# Fitting a two-helix binder to HscB

Let us begin with a methionine. It sits on a helix of our target, the co-chaperone protein HscB homolog from Gammaproteobacteria, and both helices of a 63-residue minibinder lean against it.

Here is the target: MQSLIRNYFTLFNLPEACELDQESLSAEYRRQQGEVHPDRFANAEEPEKLRAVQLSSYLNEAYETLKSPLRRAAYLLSLRDIDVEQVNQNDLSMDLLLEQIQLREKLDELPIDESALASLDALRSEVNVKLEKQEKKFAEFFDLENFNEAKKVYHELQFLYKLSAEIDAGEEIRLGY

And here is the starting binder: MSTKEMIEILMELIIEYQELKKKLAELEESLPSDSPEVIAIRKEIKKVYKKILYYYRKLFGLQ

Predicted starting complex, target first:
């Protein structure tokens, strides 16, 4: 499949953009996966069956990438030759990272029992506000082709999503899950 | 090294970085960029920043 150049957005008939229509993505994914379903290849030769499996795997990778806001952002940057897995000297905003680490310390200071649940909800709300703000900033910098600043915002998003997951895990522990 | 330990180290390094940046700004109000004092602080800032990058990369499995 030479379609790596054709990218995941064109695969699903979507515009290349930071925002996308999740229903359109899901519907097109299901349609294309239905076309490669094993029943359609029951009588096919082994090379054709192999291509169907490879296409199904590629469709799933593309879908999972575009479905996730963070993975979609990383993918958009990769189309502009920016690799978020290589972190260089000017890729991080120290003021923003410190702010997010201080939010994590608030989480660590909470009691481990159910008395902390209201404080966890407040912390989750604060993190969600920051996520929404920074996702808008990523789109703004990316649309202005300010990819260095977009990469800095990407790394802030990465930290905020990690913190959000830790808050969710903290709630599960306190509820007895 | 646990995630909690890496985050604690990262926080301490970021605070140190910001304190050094503040000291640099104060020195640059009265000294030229090529003075020994400014060069020494800039070198220290680079050292701290490299440590920050090391722990950030480890925290997220990056390069």
């Amino acid at each position: 499949m030479q379609s790596l150049i054709r990218n995941y957005f064109t695969l699903f008939n979507l515009p290349e953009a930071c925002e996308l229509d999740q229903e359109s993505l899901s519907a097109e994914y299901r349609r294309q996966q239905g076309e490669v379903h094993p029943d359609r290849f029951a009588n096919a030769e082994e090379p054709e069956k192999l291509r169907a499996v490879q296409l199904s795997s590629y469709l799933n990778e593309a879908y999972e990438t575009l479905k996730s806001p963070l993975r979609r952002a990383a993918y958009l940057l990769s189309l502009r030759d920016i690799d978020v897995e290589q972190v260089n000297q000017n890729d991080l905003s120290m003021d923003l990272l410190l702010e997010q680490i201080q939010l994590r310390e608030k989480l660590d200071e909470l009691p481990i029992d159910e008395s902390a649940l209201a404080s966890l909800d407040a912390l989750r709300s604060e993190v969600n506000v920051k996520l929404e703000k920074q996702e808008k900033k990523f789109a703004e910098f990316f649309d202005l082709e300010n990819f260095n600043e977009a990469k800095k915002v990407y790394h802030e998003l990465q930290f905020l999503y990690k913190l959000s997951a830790e808050i969710d895990a903290g709630e599960e522990i306190r509820l007895g899950y | 090294m646990s995630t909690k330990e890496m985050i604690e180290i990262l926080m301490e390094l970021i605070i140190e970085y910001q304190e050094l940046k503040k000291k640099l700004a104060e020195l640059e109000e009265s000294l030229p960029s090529d003075s020994p004092e400014v060069i020494a602080i800039r070198k220290e800032i680079k050292k701290v920043y490299k440590k920050i990058l090391y722990y950030y990369r480890k925290l997220f499995g990056l390069q």

That methionine is Met94. With Leu97, Leu98 and Ile101 it forms a hydrophobic strip on the target. The site also takes in a stretch from Glu85 to Leu92, much of it loop, and a helix bearing Gln158, Phe159 and Lys162.

We compare each mutant with the best design so far, which we call the reference. All the structures and binding outcomes here come from computation, and none is measured. Mutations are always in the binder, and the residues they touch are the target's.

## 1. Histidine in place of Leu62

Leu62 lies in the binder's C-terminal tail, resting against the target's Glu85 and Val87. With histidine there, predicted binding is reduced. No reliable bound arrangement emerges, so we can only infer that a polar ring substitutes poorly for a hydrophobic side chain. The starting design remains the reference.

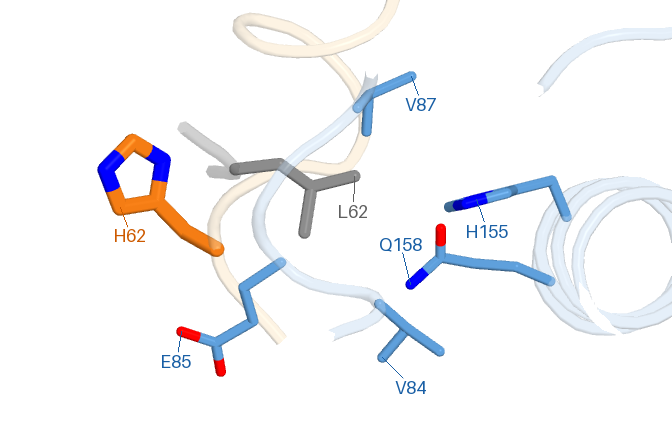
Histidine (orange) in place of Leu62 (gray), overlaid on the reference pose, with target residues including Glu85, Val87 and His155 in blue. Each close-up shows one of several predicted models, with close polar atoms joined by dashes; the discussion ignores those that don't recur across predictions.

## 2. Phenylalanine in place of Tyr49

Tyr49, on the binder's second helix, touches Gln89 and Met94 and hydrogen-bonds to the Gln89 backbone. The mutation removes only its hydroxyl. This mutant is a far better predicted binder.

The ring keeps both neighbours and adds Asn88 and Leu92, while the binder's Tyr17 picks up a hydrogen bond to Gln89. A ring with no hydroxyl to satisfy can probably settle more closely against this stretch. We carry Phe49 forward.

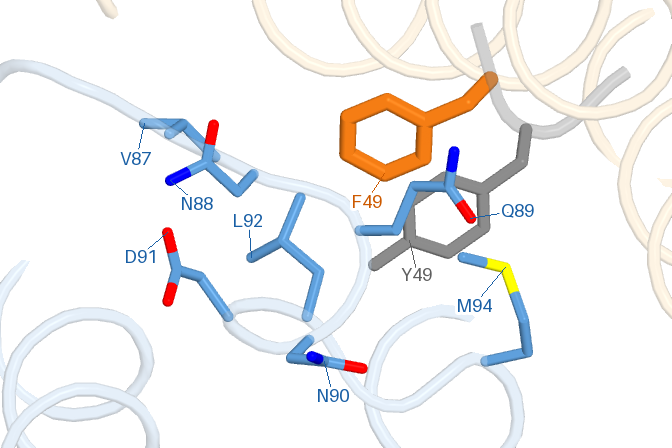
Phenylalanine in place of Tyr49, with the target's Asn88, Gln89, Leu92 and Met94.

## 3. Phenylalanine in place of Ile7, proline in place of Leu10

Both residues are on the first helix and touch Ile101, and Ile7 also reaches Glu105. Computed binding goes down.

The binder shifts, neither new residue holds a steady contact, and its Glu8 ends up near the like-charged Asp108 of the target. Proline, which breaks a helix's backbone hydrogen bonding, is a natural suspect, but we cannot separate the two mutations. Neither is kept.

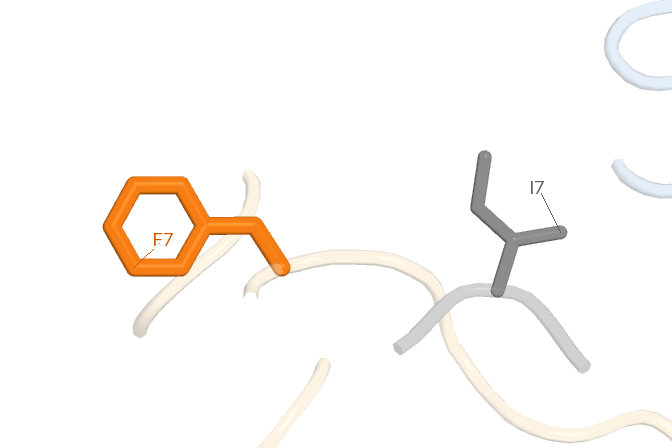
Phenylalanine in place of Ile7, with the old binder overlaid on the new pose and no target residue near enough to draw.

## 4. Leucine in place of Phe60

In the reference, Phe60 closes the second helix and lies among Gln100, Ile101, Arg104 and Phe159. Predicted binding is essentially unchanged with leucine.

The smaller side chain meets Gln158, Phe159 and Lys162, and the binder's Tyr56 now reaches Phe159 too. In this setting, a sizeable nonpolar group seems to suffice without an aromatic ring. The reference retains Phe60.

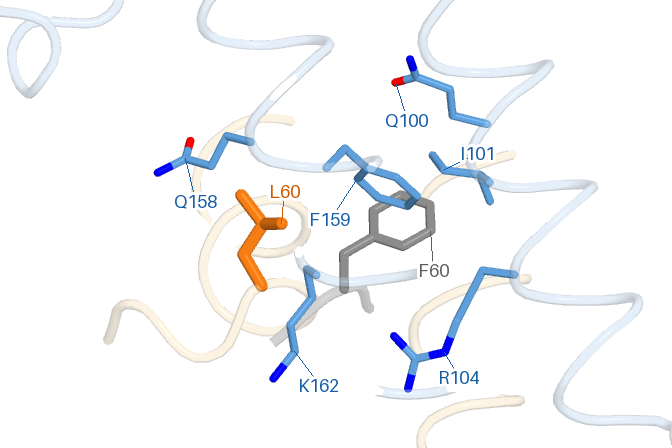
Leucine in place of Phe60, with the target's Gln100, Arg104, Gln158, Phe159 and Lys162.

## 5. Methionine in place of Tyr56

One turn back along that helix, Tyr56 touches Leu92 and Leu97 and hydrogen-bonds to Gln100. With methionine, the modelled interaction gets stronger.

Met56 nestles among Leu97, Ile101 and Phe159, where a flexible nonpolar chain plausibly fits better than a rigid ring. Elsewhere, the binder's Thr3 gains a hydrogen bond to Asp108, its Leu59 meets Arg104, and its Leu62 meets Phe159. The reference now carries Phe49 and Met56.

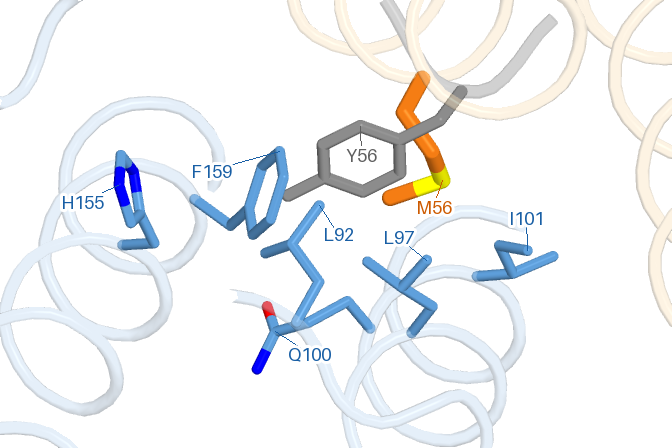
Methionine in place of Tyr56, with the target's Leu97, Gln100, Ile101 and Phe159.

## 6. Methionine in place of Leu62, asparagine in place of Gln63

Back in the tail, Leu62 now lies against Gln158, Phe159 and Lys162, while Gln63 has no lasting partner. Computed binding goes down sharply.

Met62 touches Val87, His155, Gln158 and Phe159, and Asn63 only grazes Glu85 and Gln158. Despite some gains on the first helix, the binder's Ile7 and Met56 lose Ile101, and Thr3 loses its hydrogen bond. The altered tail may reseat the whole binder, though either mutation could be responsible. We drop both.

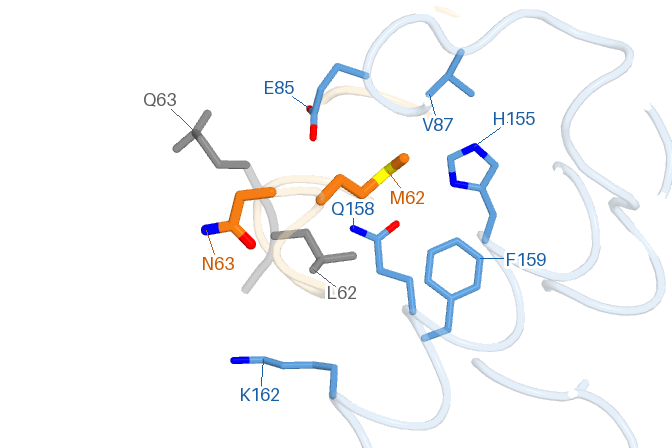
Methionine in place of Leu62 and asparagine in place of Gln63, with the target's Glu85, Val87, Gln158 and Phe159.

## 7. Glutamate in place of Lys43, isoleucine in place of Gly61

Lys43, on the second helix, makes no consistent contact, and Gly61, just past that helix, only brushes Lys162. The result is a far poorer predicted binder.

It has no dependable pose, so contacts cannot explain the loss. Glycine may allow a backbone turn that isoleucine resists, or the charge reversal may matter. The reference stands.

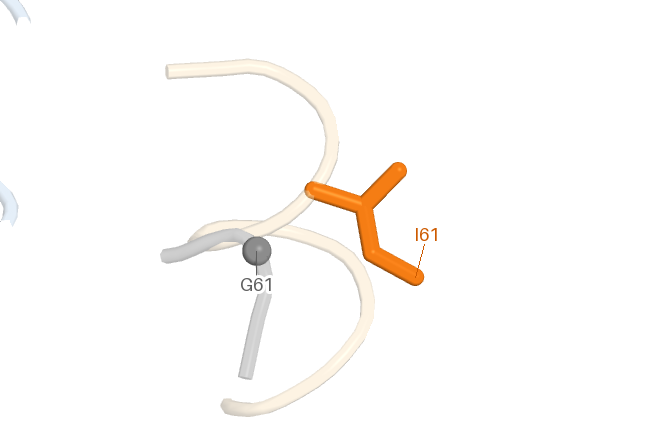
Isoleucine in place of Gly61, overlaid on the reference pose, with no target residue close enough to show.

## 8. Tyrosine in place of Ile7

Here Ile7, which rests on Ile101 and Glu105, changes alone. The modelled interaction gets much weaker.

Tyrosine keeps Ile101 and reaches Arg104. Other first-helix residues gain contacts, but the binder's Thr3, Met56 and Leu59 let go of Asp108, Ile101 and Arg104, respectively. The bulky ring probably makes room for itself at its neighbours' expense. Ile7 stays.

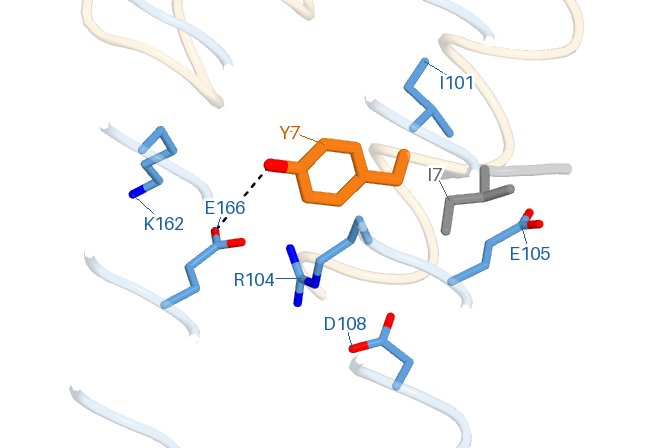
Tyrosine in place of Ile7, with the target's Ile101, Arg104, Glu105 and Asp108.

## 9. Tyrosine in place of Phe60

Phe60 currently touches Gln100, Arg104 and Phe159, and this mutation adds a hydroxyl to its ring. Predicted binding is greatly reduced.

The mutant cannot be placed on the target with confidence. Since leucine is tolerated in an earlier reference, the likely trouble is the extra length, or a polar tip buried without a partner. We keep Phe60.

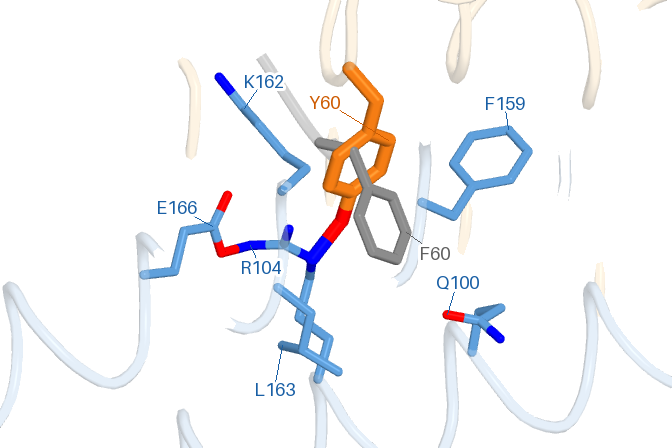
Tyrosine in place of Phe60, with the target's Gln100, Arg104, Phe159 and Leu163.

## 10. Leucine in place of Phe49

The Phe49 ring spreads across Val87, Asn88, Gln89, Leu92 and Met94. Leucine makes a poorer predicted binder.

It reaches only Gln89 and Leu92, and the binder's Tyr17 loses its hydrogen bond. New contacts, including a salt bridge from the binder's Arg57 to Glu85, do not compensate. Leucine is suitably nonpolar but apparently covers too little surface, and Phe49 stays.

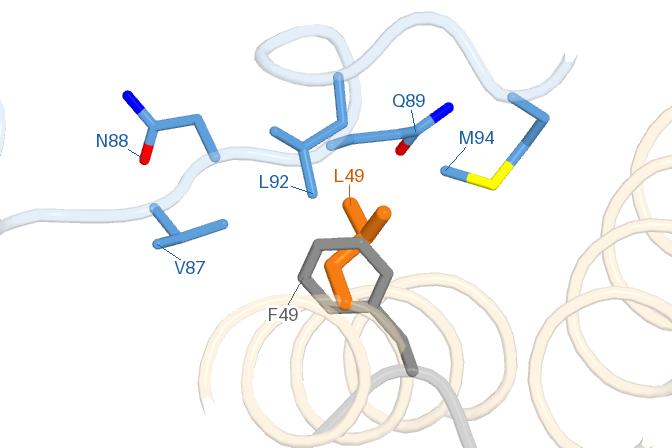
Leucine in place of Phe49, with the target's Val87, Gln89, Leu92 and Met94.

## 11. Alanine in place of Phe49

Now the same ring, with its contacts from Val87 to Met94, gives way to a methyl group. Computed binding goes down.

Alanine touches just Leu92, although the binder's Tyr17, Lys21 and Ile45 find new contacts at Gln89 and Asn90. As with leucine, lost coverage is the likely cost, perhaps cushioned by those neighbours. The reference is unchanged.

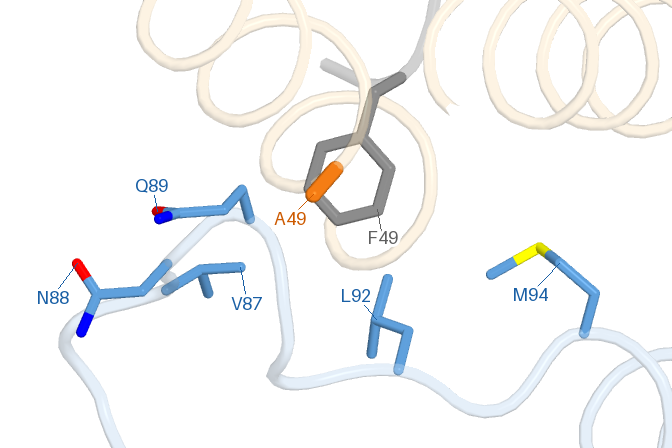
Alanine in place of Phe49, with the target's Val87, Gln89, Leu92 and Met94.

## 12. Glutamate in place of Phe60

This mutation puts a negative charge where the ring meets Gln100, Phe159 and the positively charged Arg104. The modelled interaction gets far weaker.

No trustworthy pose results. The ring presumably uses the nonpolar stem of the arginine, and a nearby positive charge need not repay the cost of burying a carboxylate. We set this mutant aside.

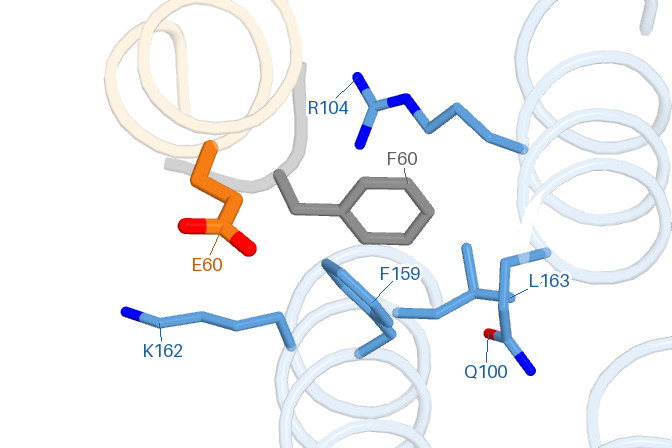
Glutamate in place of Phe60, overlaid on the reference pose, with the target's Arg104, Phe159 and Lys162.

## 13. Tryptophan in place of Met11

Met11 projects from the first helix onto Leu98. With tryptophan, computed binding goes down steeply.

The complex is too uncertain for us to read new contacts. One reasonable guess is that the rigid double ring cannot fit where a slender methionine does. Met11 is retained.

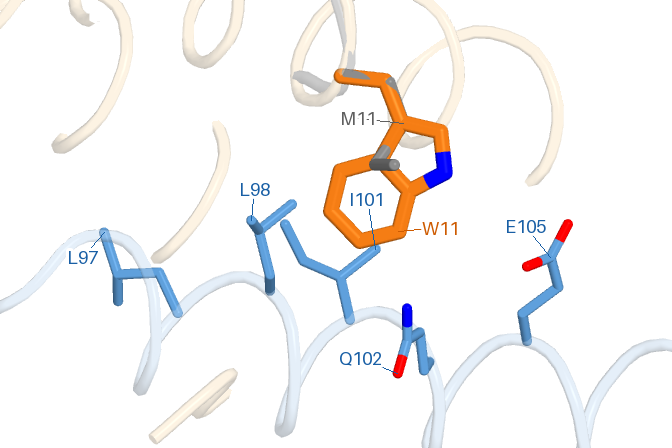
Tryptophan in place of Met11, overlaid on the reference pose, with the target's Leu98, Ile101 and Gln102.

## 14. Serine in place of Phe60

Serine offers a small, uncharged side chain where Phe60 meets Gln100, Arg104 and Phe159. This mutant is a much poorer predicted binder.

It finds no convincing position on the target. Serine probably leaves hydrophobic surface uncovered, and together the substitutions here suggest a need for bulk without a polar group. Phe60 stays.

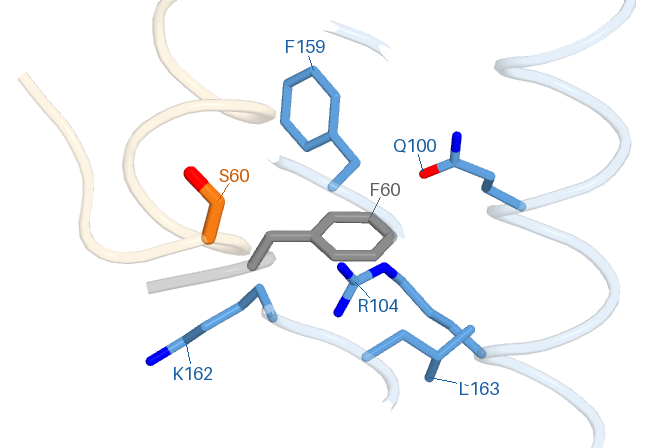
Serine in place of Phe60, with the target's Gln100, Arg104 and Phe159.

## 15. Glutamine in place of Phe49

Glutamine brings an amide to the spot where Phe49 touches Asn88 and Gln89, as well as Val87, Leu92 and Met94. Predicted binding is reduced by a large margin.

No well-defined complex appears. Glutamine and tyrosine both trail phenylalanine widely, and leucine and alanine less so, which suggests that polarity costs more here than small size. We keep Phe49.

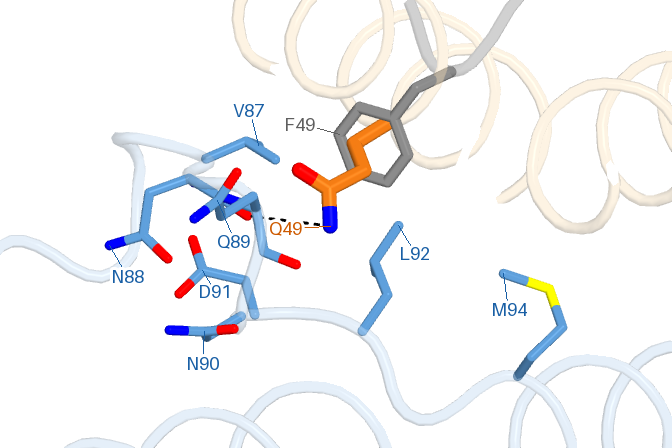
Glutamine in place of Phe49, with the target's Asn88, Gln89, Leu92 and Met94.

## 16. Arginine in place of Leu62

Leu62, lying against Gln158, Phe159 and Lys162, gives way to a long, positively charged side chain. The modelled interaction gets much weaker.

Arginine merely skims Gln158. Contacts rearrange as far away as the first helix, where Thr3 loses Asp108 and Ile7 loses Ile101. As with histidine, lost hydrophobic packing is a likely cause, and repulsion from Lys162 may add to it. Leu62 remains.

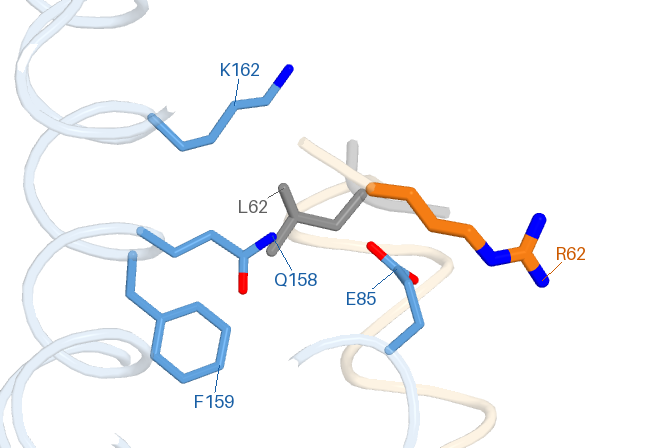
Arginine in place of Leu62, with the target's Glu85, Gln158, Phe159 and Lys162.

## 17. Leucine in place of Ile14, methionine in place of Tyr17

On the first helix, Ile14 touches Met94 and Leu98, while Tyr17 touches Met94 and hydrogen-bonds to Gln89. Predicted binding is improved.

Leu14 spans Met94, Leu97, Leu98 and Ile101. Met17 stays on Met94 without the hydrogen bond, and the binder's Phe49 and Ile52 no longer touch Met94. Fuller coverage of the strip may explain the gain, as may the helix-forming tendency of both new residues, but neither mutation can take the credit alone. Both are carried forward.

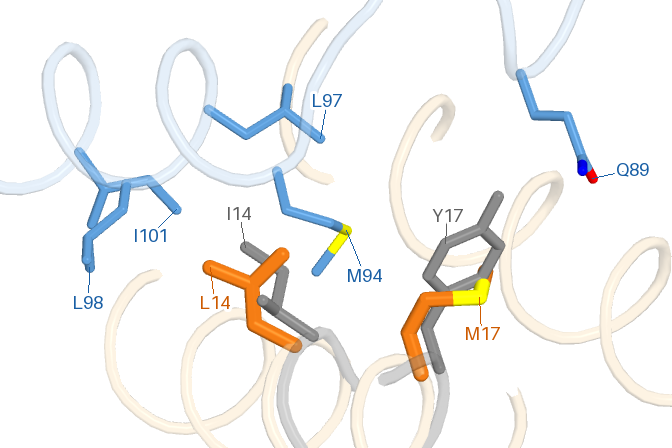
Leucine in place of Ile14 and methionine in place of Tyr17, with the target's Gln89, Met94, Leu97, Leu98 and Ile101.

## What this target wants from a binder

The best of the series is mutant 17, which combines Leu14, Met17, Phe49 and Met56. It is a far better predicted binder than the start, with a confidently modelled interface.

Its sequence is: MSTKEMIEILMELLIEMQELKKKLAELEESLPSDSPEVIAIRKEIKKVFKKILYYMRKLFGLQ

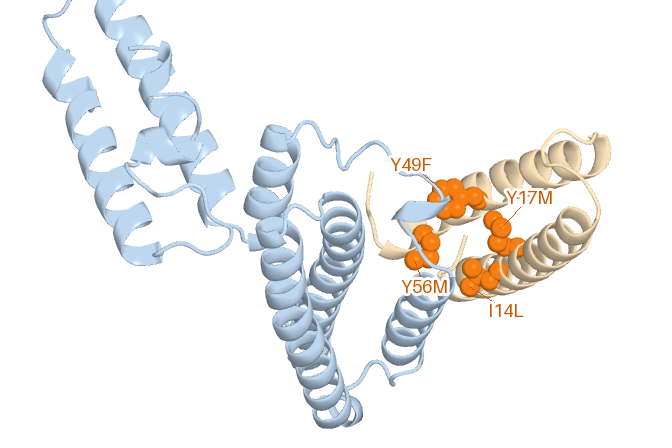
The whole final complex, with the target pale blue, the binder pale orange and side chains that differ from the start as orange spheres.

The predictions favor a nonpolar face whose side chains are sized to their places. On the binder's first helix, Ile7, Leu10, Met11, Leu14 and Met17 follow the target's strip from Met94 to Ile101. On the second, they favor phenylalanine at 49 to cover the stretch from Val87 to Leu92, and methionine at 56 to bridge Leu97, Ile101 and Phe159. Position 60 calls for hydrophobic bulk against Phe159, either phenylalanine or, at least alongside Tyr56, leucine. In the tail, leucine fares best at 62.

Hydrogen bonds remain near the binder's ends, from Thr3 to Asp108 and from the Gly61 backbone to Lys162. Notice, though, that every predicted gain involves trading a hydrogen-bonding tyrosine for a nonpolar residue.

The predictions argue against polar or charged groups at 49, 60 and 62, smaller side chains at 49, and large aromatic rings at 7 and 11. Proline in the first helix and replacement of Gly61 also deserve caution, although each is seen only alongside another mutation.